# Designing a nanobody against fungal FK506-binding protein 1

Target, fungal FK506-binding protein 1: MSEVIEGNVKIDRISPGDGATFPKTGDLVTIHYTGTLENGQKFDSSVDRGSPFQCNIGVGQVIKGWDVGIPKLSVGEKARLTIPGPYAYGPRGFPGLIPPNSTLVFDVELLKVN

Starting nanobody, numbered sequentially along the chain: QVQLQESGGGLVQPGGSLRLSCAASGFTLSDYSMSWVRQAPEKGLEWVSTIRAEDGGTYYKDSVKGRFTVSRDNAKNTLYLQMNSLKPEDAAQYYCARGEYDDYHPVSLKYGLRGQGTQVTVSS

Folding the sequences together gives this model.
């Protein structure tokens, strides 16, 4: 089940959530994720660190692909977000970690909203 | 050296307008996502608006949508917040803040660098 949203961000839903609790702008979300480059090389994972990541969503605290993609998930949902460069780190990249204009792939699980 | 300086605050009546400025020095403003945040007395920092470096996209807190507009002027290296239809609940010290991706959580932006702020007062 694949859908494309703002910025050509692609959502592939892996496991359904509650279908009812969706993050609103400014909500505190708790997420497990693993991020890879398109070639499969992992660059970051909250799962590897053993603790979930928290942020306020929709407010520019994270890359734009998350700000537009995470609100489409309900609590408990697992999904894969494929995020083109403009909605990730853009032409600058993240020196030493992410090349310029990289498309990124995130396997995410939305654990909690607020 | 890297600095941000807010200005343009003042006293206005409800329904009035102000334009806040945030002058950046020591870096190119358009290379960074920038946010406006505000703090009322005895309250925490509240996010107001963001403009993104990567695509120039803008975001607004729901209570200010349609009333506030964030923008930047690259030639002047300055961020703006146009505030219209001001309400008493908008009274606060306003800060601009520069986003930097976090080395520890690379998906995150930290908005640590900010100026001293500019006061907006809305009289009833």
């Amino acid at each position: 089940m694949s859908e494309v949203i703002e910025g050509n961000v692609k959502i592939d839903r892996i496991s359904p959530g509650d279908g009812a609790t969706f993050p609103k702008t400014g909500d505190l979300v708790t997420i497990h994720y693993t991020g890879t480059l398109e070639n499969g090389q992992k660059f970051d994972s909250s799962v590897d660190r053993g603790s979930p990541f928290q942020c306020n969503i929709g407010v520019g605290q994270v890359i734009k692909g998350w700000d537009v993609g995470i609100p489409k998930l309900s609590v408990g949902e697992k999904a894969r977000l494929t995020i083109p460069g403009p909605y990730a780190y853009g032409p600058r990249g993240f020196p030493g970690l992410i090349p310029p204009n990289s498309t990124l792939v995130f396997d995410v699980e939305l654990l909690k909203v607020n | 050296q890297v600095q941000l300086q807010e200005s343009g605050g003042g006293l206005v009546q409800p329904g009035g307008s102000l334009r806040l400025s945030c002058a950046a020095s020591g870096f190119t403003l358009s290379d960074y996502s920038m946010s406006w945040v505000r703090q009322a007395p005895e309250k925490g920092l509240e996010w107001v608006s963001t403009i993104r470096a990567e695509d120039g996209g803008t975001y607004y807190k729901d209570s200010v949508k349609g009333r506030f507009t964030v923008s930047r002027d690259n030639a002047k290296n300055t961020l703006y917040l146009q505030m219209n239809s001001l309400k008493p609940e908008d009274a606060a010290q306003y800060y601009c803040a520069r986003g930097e991706y976090d080395d520890y959580h690379p998906v995150s932006l930290k908005y640590g660098l900010r100026g001293q702020g500019t006061q907006v007062t809305v009289s009833s």

Nothing here is measured; every structure and every outcome is a computed prediction.

1. Can Y59R+V107M out-bind its parent, the starting nanobody? Prediction: No, it falls far short. The parent's V107, in CDR3, nestles among target F53, W66 and F106 while its backbone hydrogen-bonds to I63 and Y89. Binder Y59, in CDR2, only grazes the target. The variant yields no reliable bound structure, so contacts cannot tell us which edit does the harm.

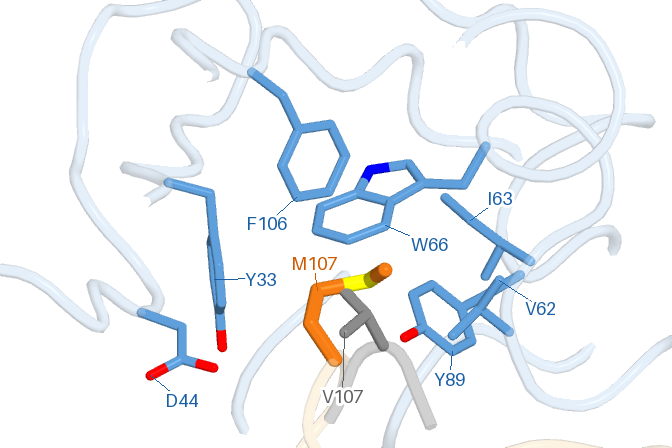
V107M near target I63, W66 and F106, with the old side chain gray, the new one orange and target residues blue. In every panel, a dashed line is a polar contact in that particular model; the text follows the consensus of the predictions, so the two can differ.

2. What affinity change should we expect from G57D+Y104E? Prediction: An increase. In CDR2, glycine has no lasting contact, whereas aspartate forms a salt bridge with target K64, despite the like-charged E6 nearby. In CDR3, tyrosine merely brushes target D44 and R49, whereas glutamate's backbone hydrogen-bonds to R49. Either gain may matter, and both edits pass into the new parent.

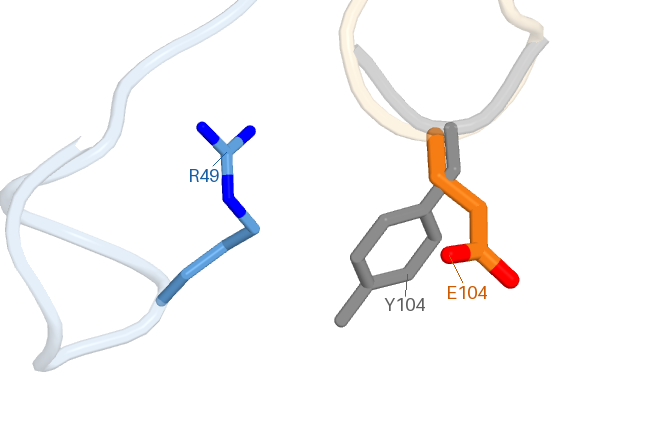
Y104E beside target R49.

3. Does D31T+Y59F cost us any binding? Prediction: Yes, some is lost, so the parent stays. Binder position 31, in CDR1, keeps its backbone hydrogen bond to target R92. Binder Y59 lies against target G58, V59 and G60, but phenylalanine, lacking the hydroxyl, only skims G58. Binder R52 also loses its bond to target V62, and binder Y101 its contact with target I63, suggesting a wider loosening.

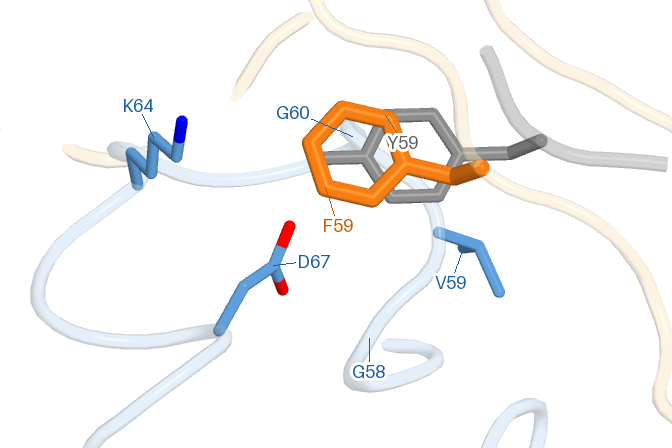
Y59F with target G58, V59 and G60.

4. Is R52A+L109P expected to enhance or reduce affinity? Prediction: To reduce it greatly. The parent's R52, in CDR2, hydrogen-bonds to the target's V62 backbone, leans on K64 and pairs with D67. Its L109, in CDR3, bonds backbone to backbone with target Q61. Alanine lacks arginine's reach and charge, and proline lacks a backbone NH, but without a dependable model of the complex these explanations remain inferences.

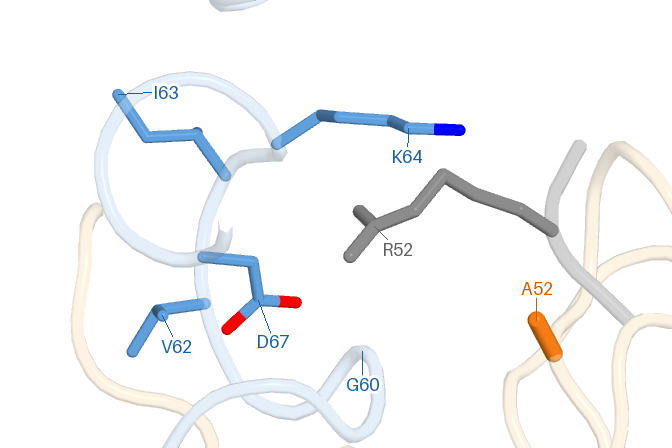
R52A with target V62, K64 and D67.

5. Could you tell me whether D103K+V107P improves affinity? Prediction: No, affinity is about steady, and we keep the parent. Binder position 103, in CDR3, hardly reaches target F94 with either charge. Proline at 107 retains target W66, F106 and the I63 backbone bond, trades F53 for Y33, and loses the Y89 bond. Its compact, nonpolar ring seems a passable substitute for valine in this aromatic pocket.

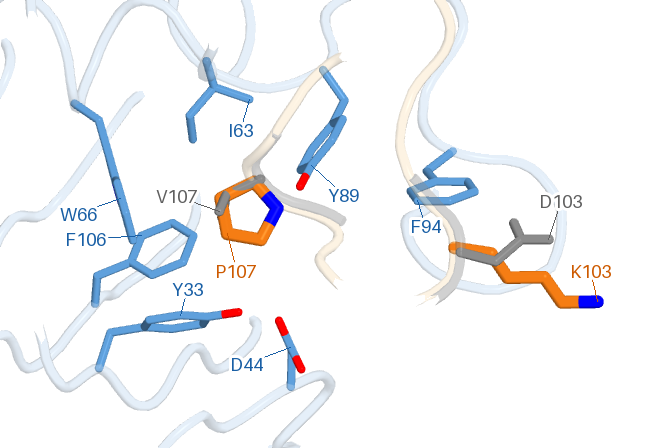
D103K+V107P with target Y33, W66, F94 and F106.

6. What does S33Q+L109Y do to binding? Prediction: Improvement. In CDR1, glutamine hydrogen-bonds to the target's G60 backbone, where the shorter serine has no regular partner. Tyrosine at 109 preserves the backbone bond to target Q61 and adds packing against V62. Both larger side chains plausibly tighten the hold on one target loop, and we carry them forward together.

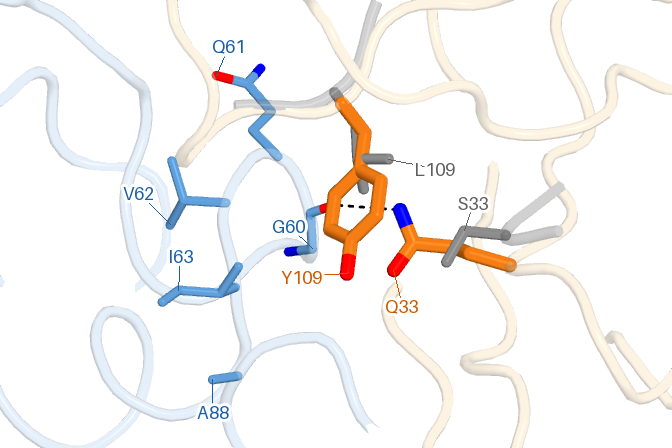
S33Q+L109Y with target G60, Q61 and V62.

7. Can D57S+H105N out-bind the parent? Prediction: No, it roughly ties, and neither edit is kept. Serine replaces the salt bridge to target K64 with a hydrogen bond. In CDR3, asparagine maintains histidine's contact with target F53 and adds a hydrogen bond to R49. A loss may offset a gain, or both edits may matter little.

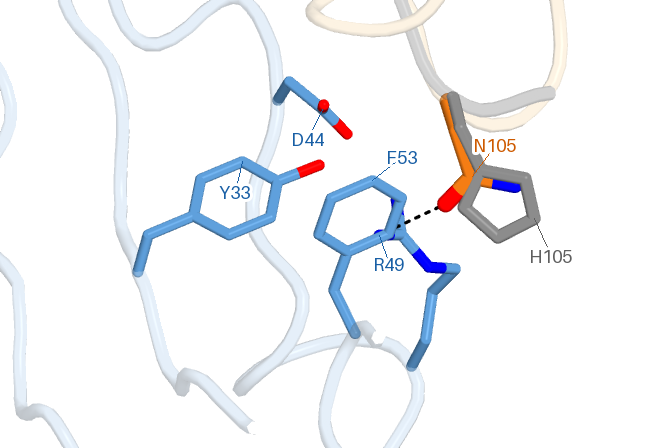
H105N with target R49 and F53.

8. What is the expected affinity change for E54F+P106Y? Prediction: An increase. In CDR2, an unengaged glutamate becomes a phenylalanine resting on target P91 and R92. In CDR3, tyrosine keeps proline's contacts with target D44, Y89, F94 and L97, adding packing against F43 and a backbone hydrogen bond to D44. The two rings probably bury more surface, though we cannot divide the credit. Both join the parent.

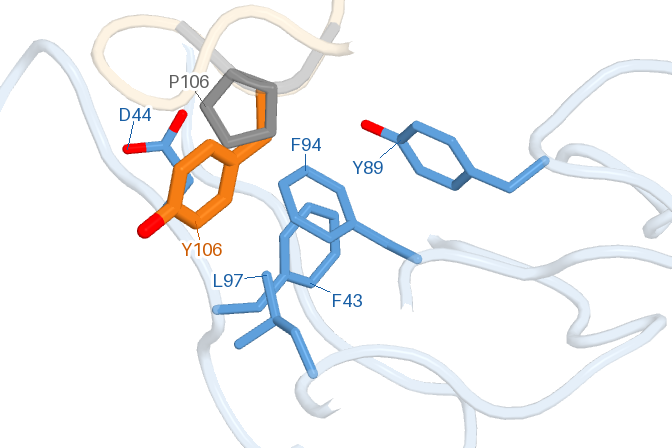
P106Y among target F43, D44, Y89, F94 and L97.

9. Does Y101G+H105F cost us anything in binding? Prediction: Yes, a great deal. The parent's Y101, in CDR3, presses against target Y89, R92 and F94 and hydrogen-bonds to the G93 backbone; glycine leaves only a faint touch on F94. Phenylalanine at 105 still meets target R49 and F53 but cannot make the hydrogen bond that histidine now offers R49. Lost packing and lost polar bonding could both contribute.

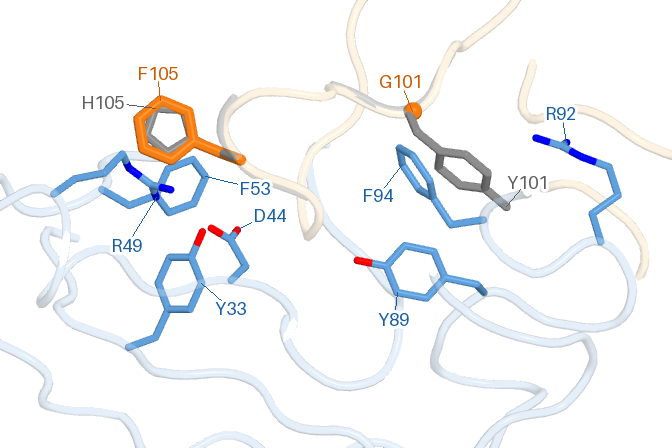
Y101G+H105F with target R49, F53, Y89, R92 and F94.

10. Should we expect Q33Y+D57E to enhance or reduce affinity? Prediction: To reduce it sharply. The parent's Q33 bonds to the target's G60 backbone, and its D57 pairs with target K64. Tyrosine is bulkier, and glutamate keeps the charge but is longer, so either might fit poorly. No trustworthy binding arrangement emerges to settle the matter.

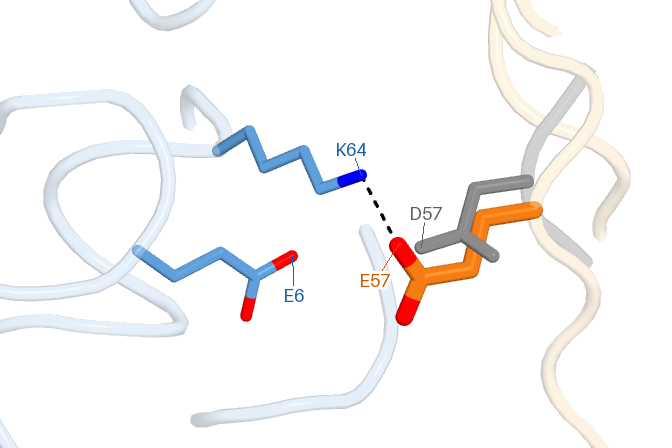
D57E with target E6 and K64.

11. Would you tell me whether H105N+S108A improves affinity? Prediction: Yes, affinity improves. Asparagine keeps histidine's hydrogen bond to target R49 and its contact with F53, gives up packing on R49, and adds a hydrogen bond to target Y33. At binder position 108, alanine sits against target F53 as serine does, and its methyl group may suit that ring better. The pair enters the parent and shares the credit.

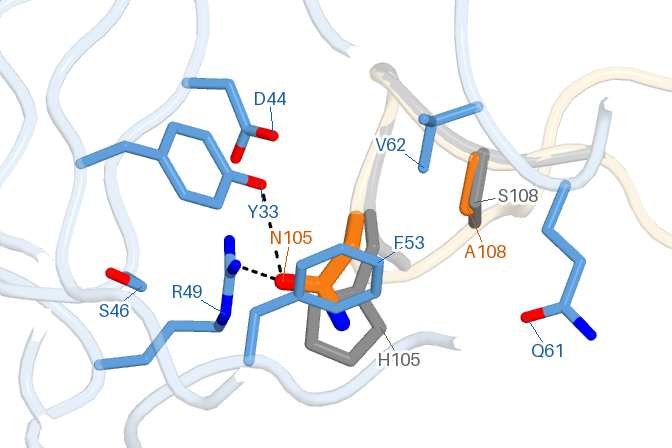
H105N+S108A with target Y33, R49 and F53.

12. Which word describes the binding consequence of Y59N+V107L? Prediction: Decline, and a steep one. Asparagine hydrogen-bonds to the target's G58 backbone, but packs only against V59 where tyrosine spans G58 through G60. Leucine loses target F53 while gaining Y33, V62 and a backbone bond to Y89. These exchanges do not readily explain so large a drop, which warns us against judging by added contacts alone.

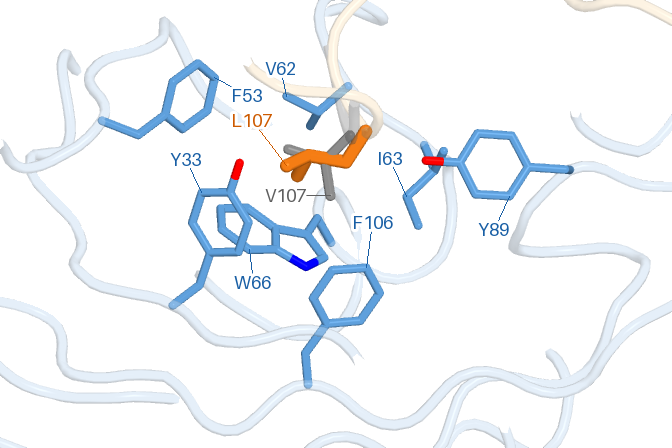
V107L among target Y33, F53, V62, W66 and F106.

13. Can R52N+Y106P out-bind the parent? Prediction: No, it falls far short. The shorter, neutral asparagine loses arginine's salt bridge to target D67 and its bond to V62, and scarcely reaches K64. Proline gives up the backbone bond to target D44. Since earlier parents accommodate that proline, we may suspect the missing arginine, but this variant does not isolate it.

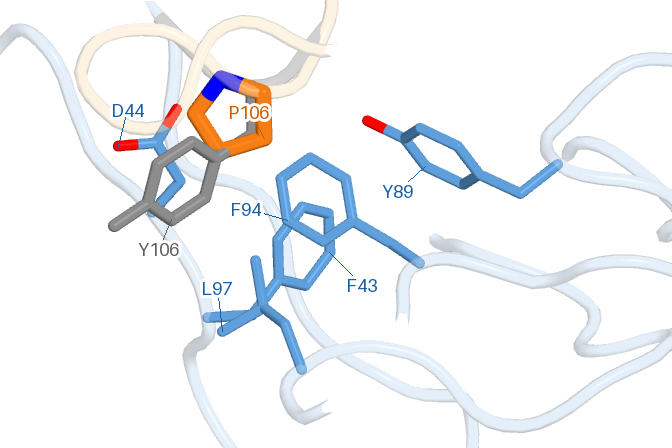
Y106P with target D44, Y89, F94 and L97.

14. What affinity change do we expect for Y32P+Y59W? Prediction: A large decrease. In CDR1, proline abandons tyrosine's contact with target R92, and neighbouring binder D31 loses its backbone bond there. Tryptophan keeps target V59 but exchanges G58 and G60 for K64. Binder R52 and D55 also lose their salt bridges, so both CDR1 and CDR2 appear disturbed.

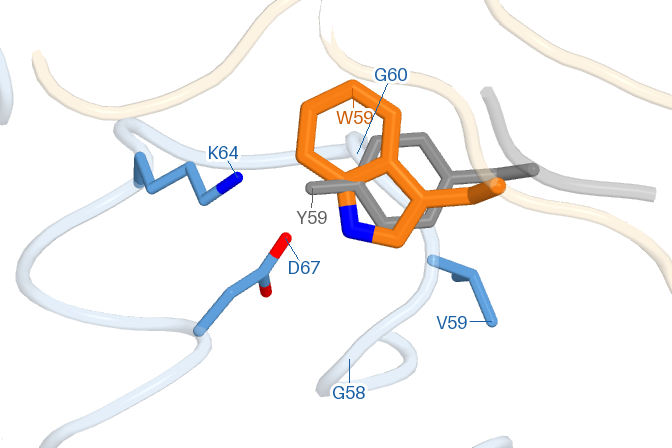
Y59W with target G58, V59, G60 and K64.

15. Does Y101E+Y109L cost us any binding? Prediction: Yes, much is lost. Glutamate still touches target Y89 and F94 and forms a salt bridge with R92, but loses the G93 bond. Leucine keeps the backbone bond to target Q61 while releasing V62. The new charge pair apparently cannot make up for removing the two tyrosines.

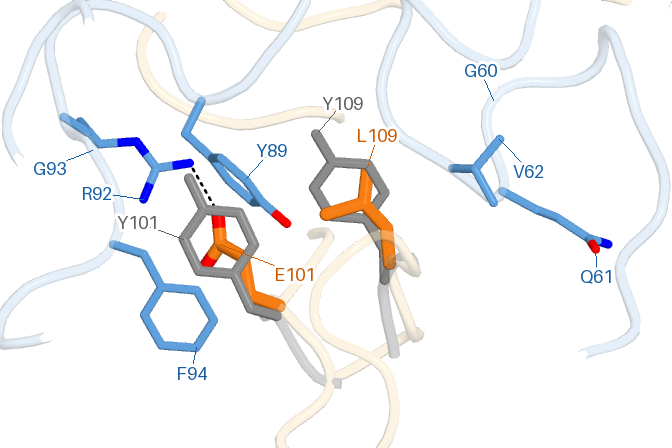
Y101E+Y109L with target Q61, V62, Y89, R92 and F94.

16. Is F54N+E104Y expected to enhance or reduce affinity? Prediction: Neither, so the parent stands. Asparagine stays against target P91 but lets go of R92. Tyrosine at 104 reproduces glutamate's packing and backbone bond with target R49. A backbone bond needs no particular side chain, which may explain the tolerance there.

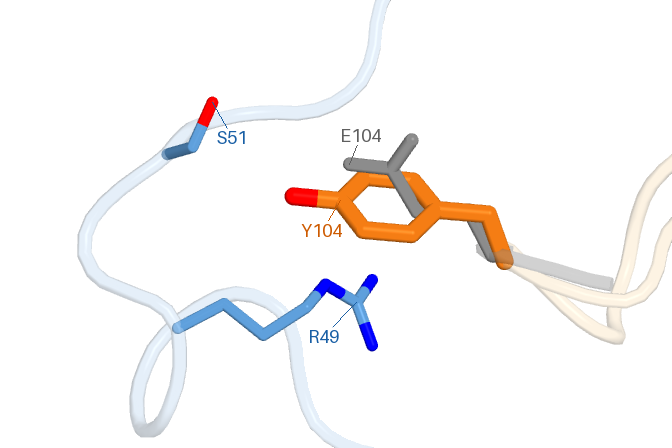
E104Y with target R49 and S51.

17. Can anyone tell me whether F54D+N105H improves affinity? Prediction: No, affinity drops. Aspartate retains target P91 but loses R92, despite their opposite charges. Histidine keeps target R49 and F53 but lacks the hydrogen bond to Y33. Binder Y101 also stops packing against target R92. The result fits a preference for asparagine at 105 without proving it.

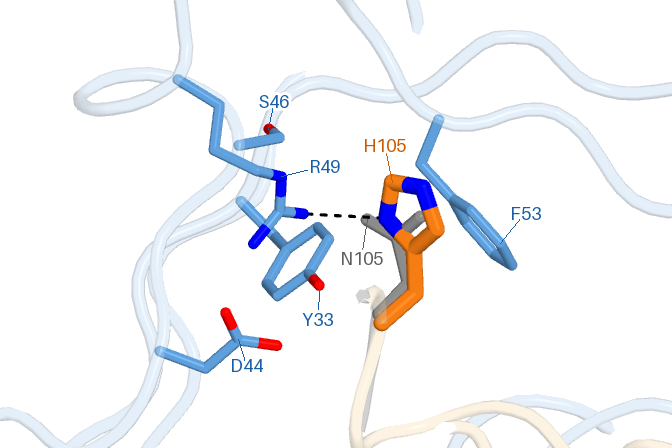
N105H with target Y33, R49 and F53.

18. What follows for binding from F54I+A108Q? Prediction: Decline, by a wide margin. Isoleucine contacts target P86 and G90 instead of P91 and R92. Glutamine still meets target F53, but may be too large for a spot that accepts serine and alanine. The contacts leave the cause unresolved.

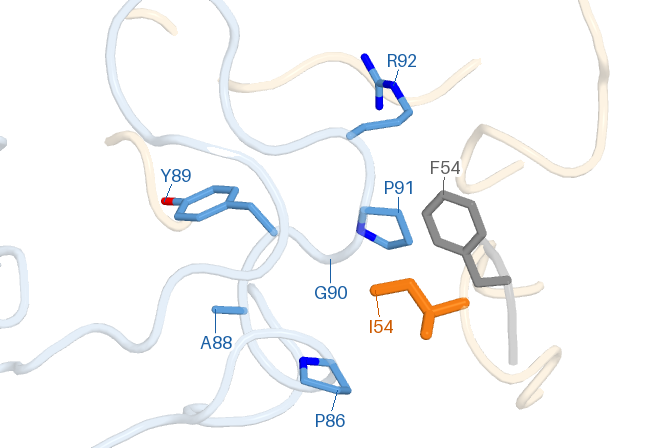
F54I with target P86, G90, P91 and R92.

The best design is variant 11, which carries S33Q+E54F+G57D+Y104E+H105N+P106Y+S108A+L109Y. It is predicted to bind far better than the starting nanobody, with a confidently modelled interface.

Its sequence: QVQLQESGGGLVQPGGSLRLSCAASGFTLSDYQMSWVRQAPEKGLEWVSTIRAFDGDTYYKDSVKGRFTVSRDNAKNTLYLQMNSLKPEDAAQYYCARGEYDDENYVAYKYGLRGQGTQVTVSS

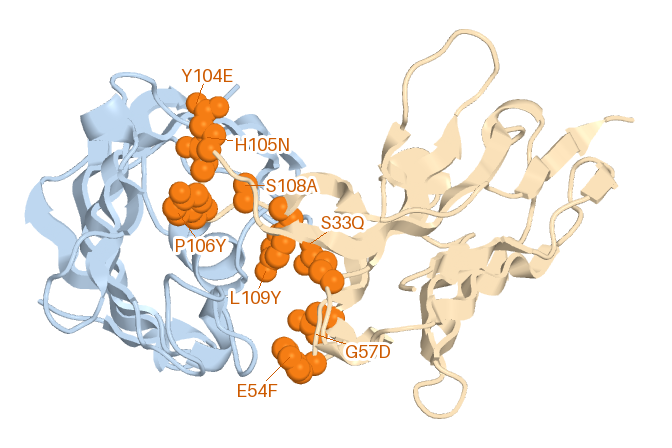
The final complex, with the target pale blue, the binder pale orange and side chains that differ from the start as orange spheres.

So what does this target want? Because the edits come in pairs, single-position preferences are inferences. In CDR3, the predictions favor compact, nonpolar V107 in the pocket lined by target F53, I63, W66 and F106. Around it they favor hydrogen-bonding N105, small A108, and tyrosines at 101, 106 and 109 that lie against the target's loops, with backbone bonds to target Q61 and I63 intact. Binder positions 103 and 104 seem more permissive.

In the other binder loops, the predictions favor R52 facing target D67, acidic D55 and D57 facing target K64, and Q33 and Y59 along the target's G58 to G60 stretch. Aromatic Y32 and F54 cover target R92, though asparagine appears tolerable at 54. The predictions argue against shortening R52, removing the Y101 ring, replacing Y59, putting proline at 32 or 109, or introducing larger side chains at 33, 107 and 108.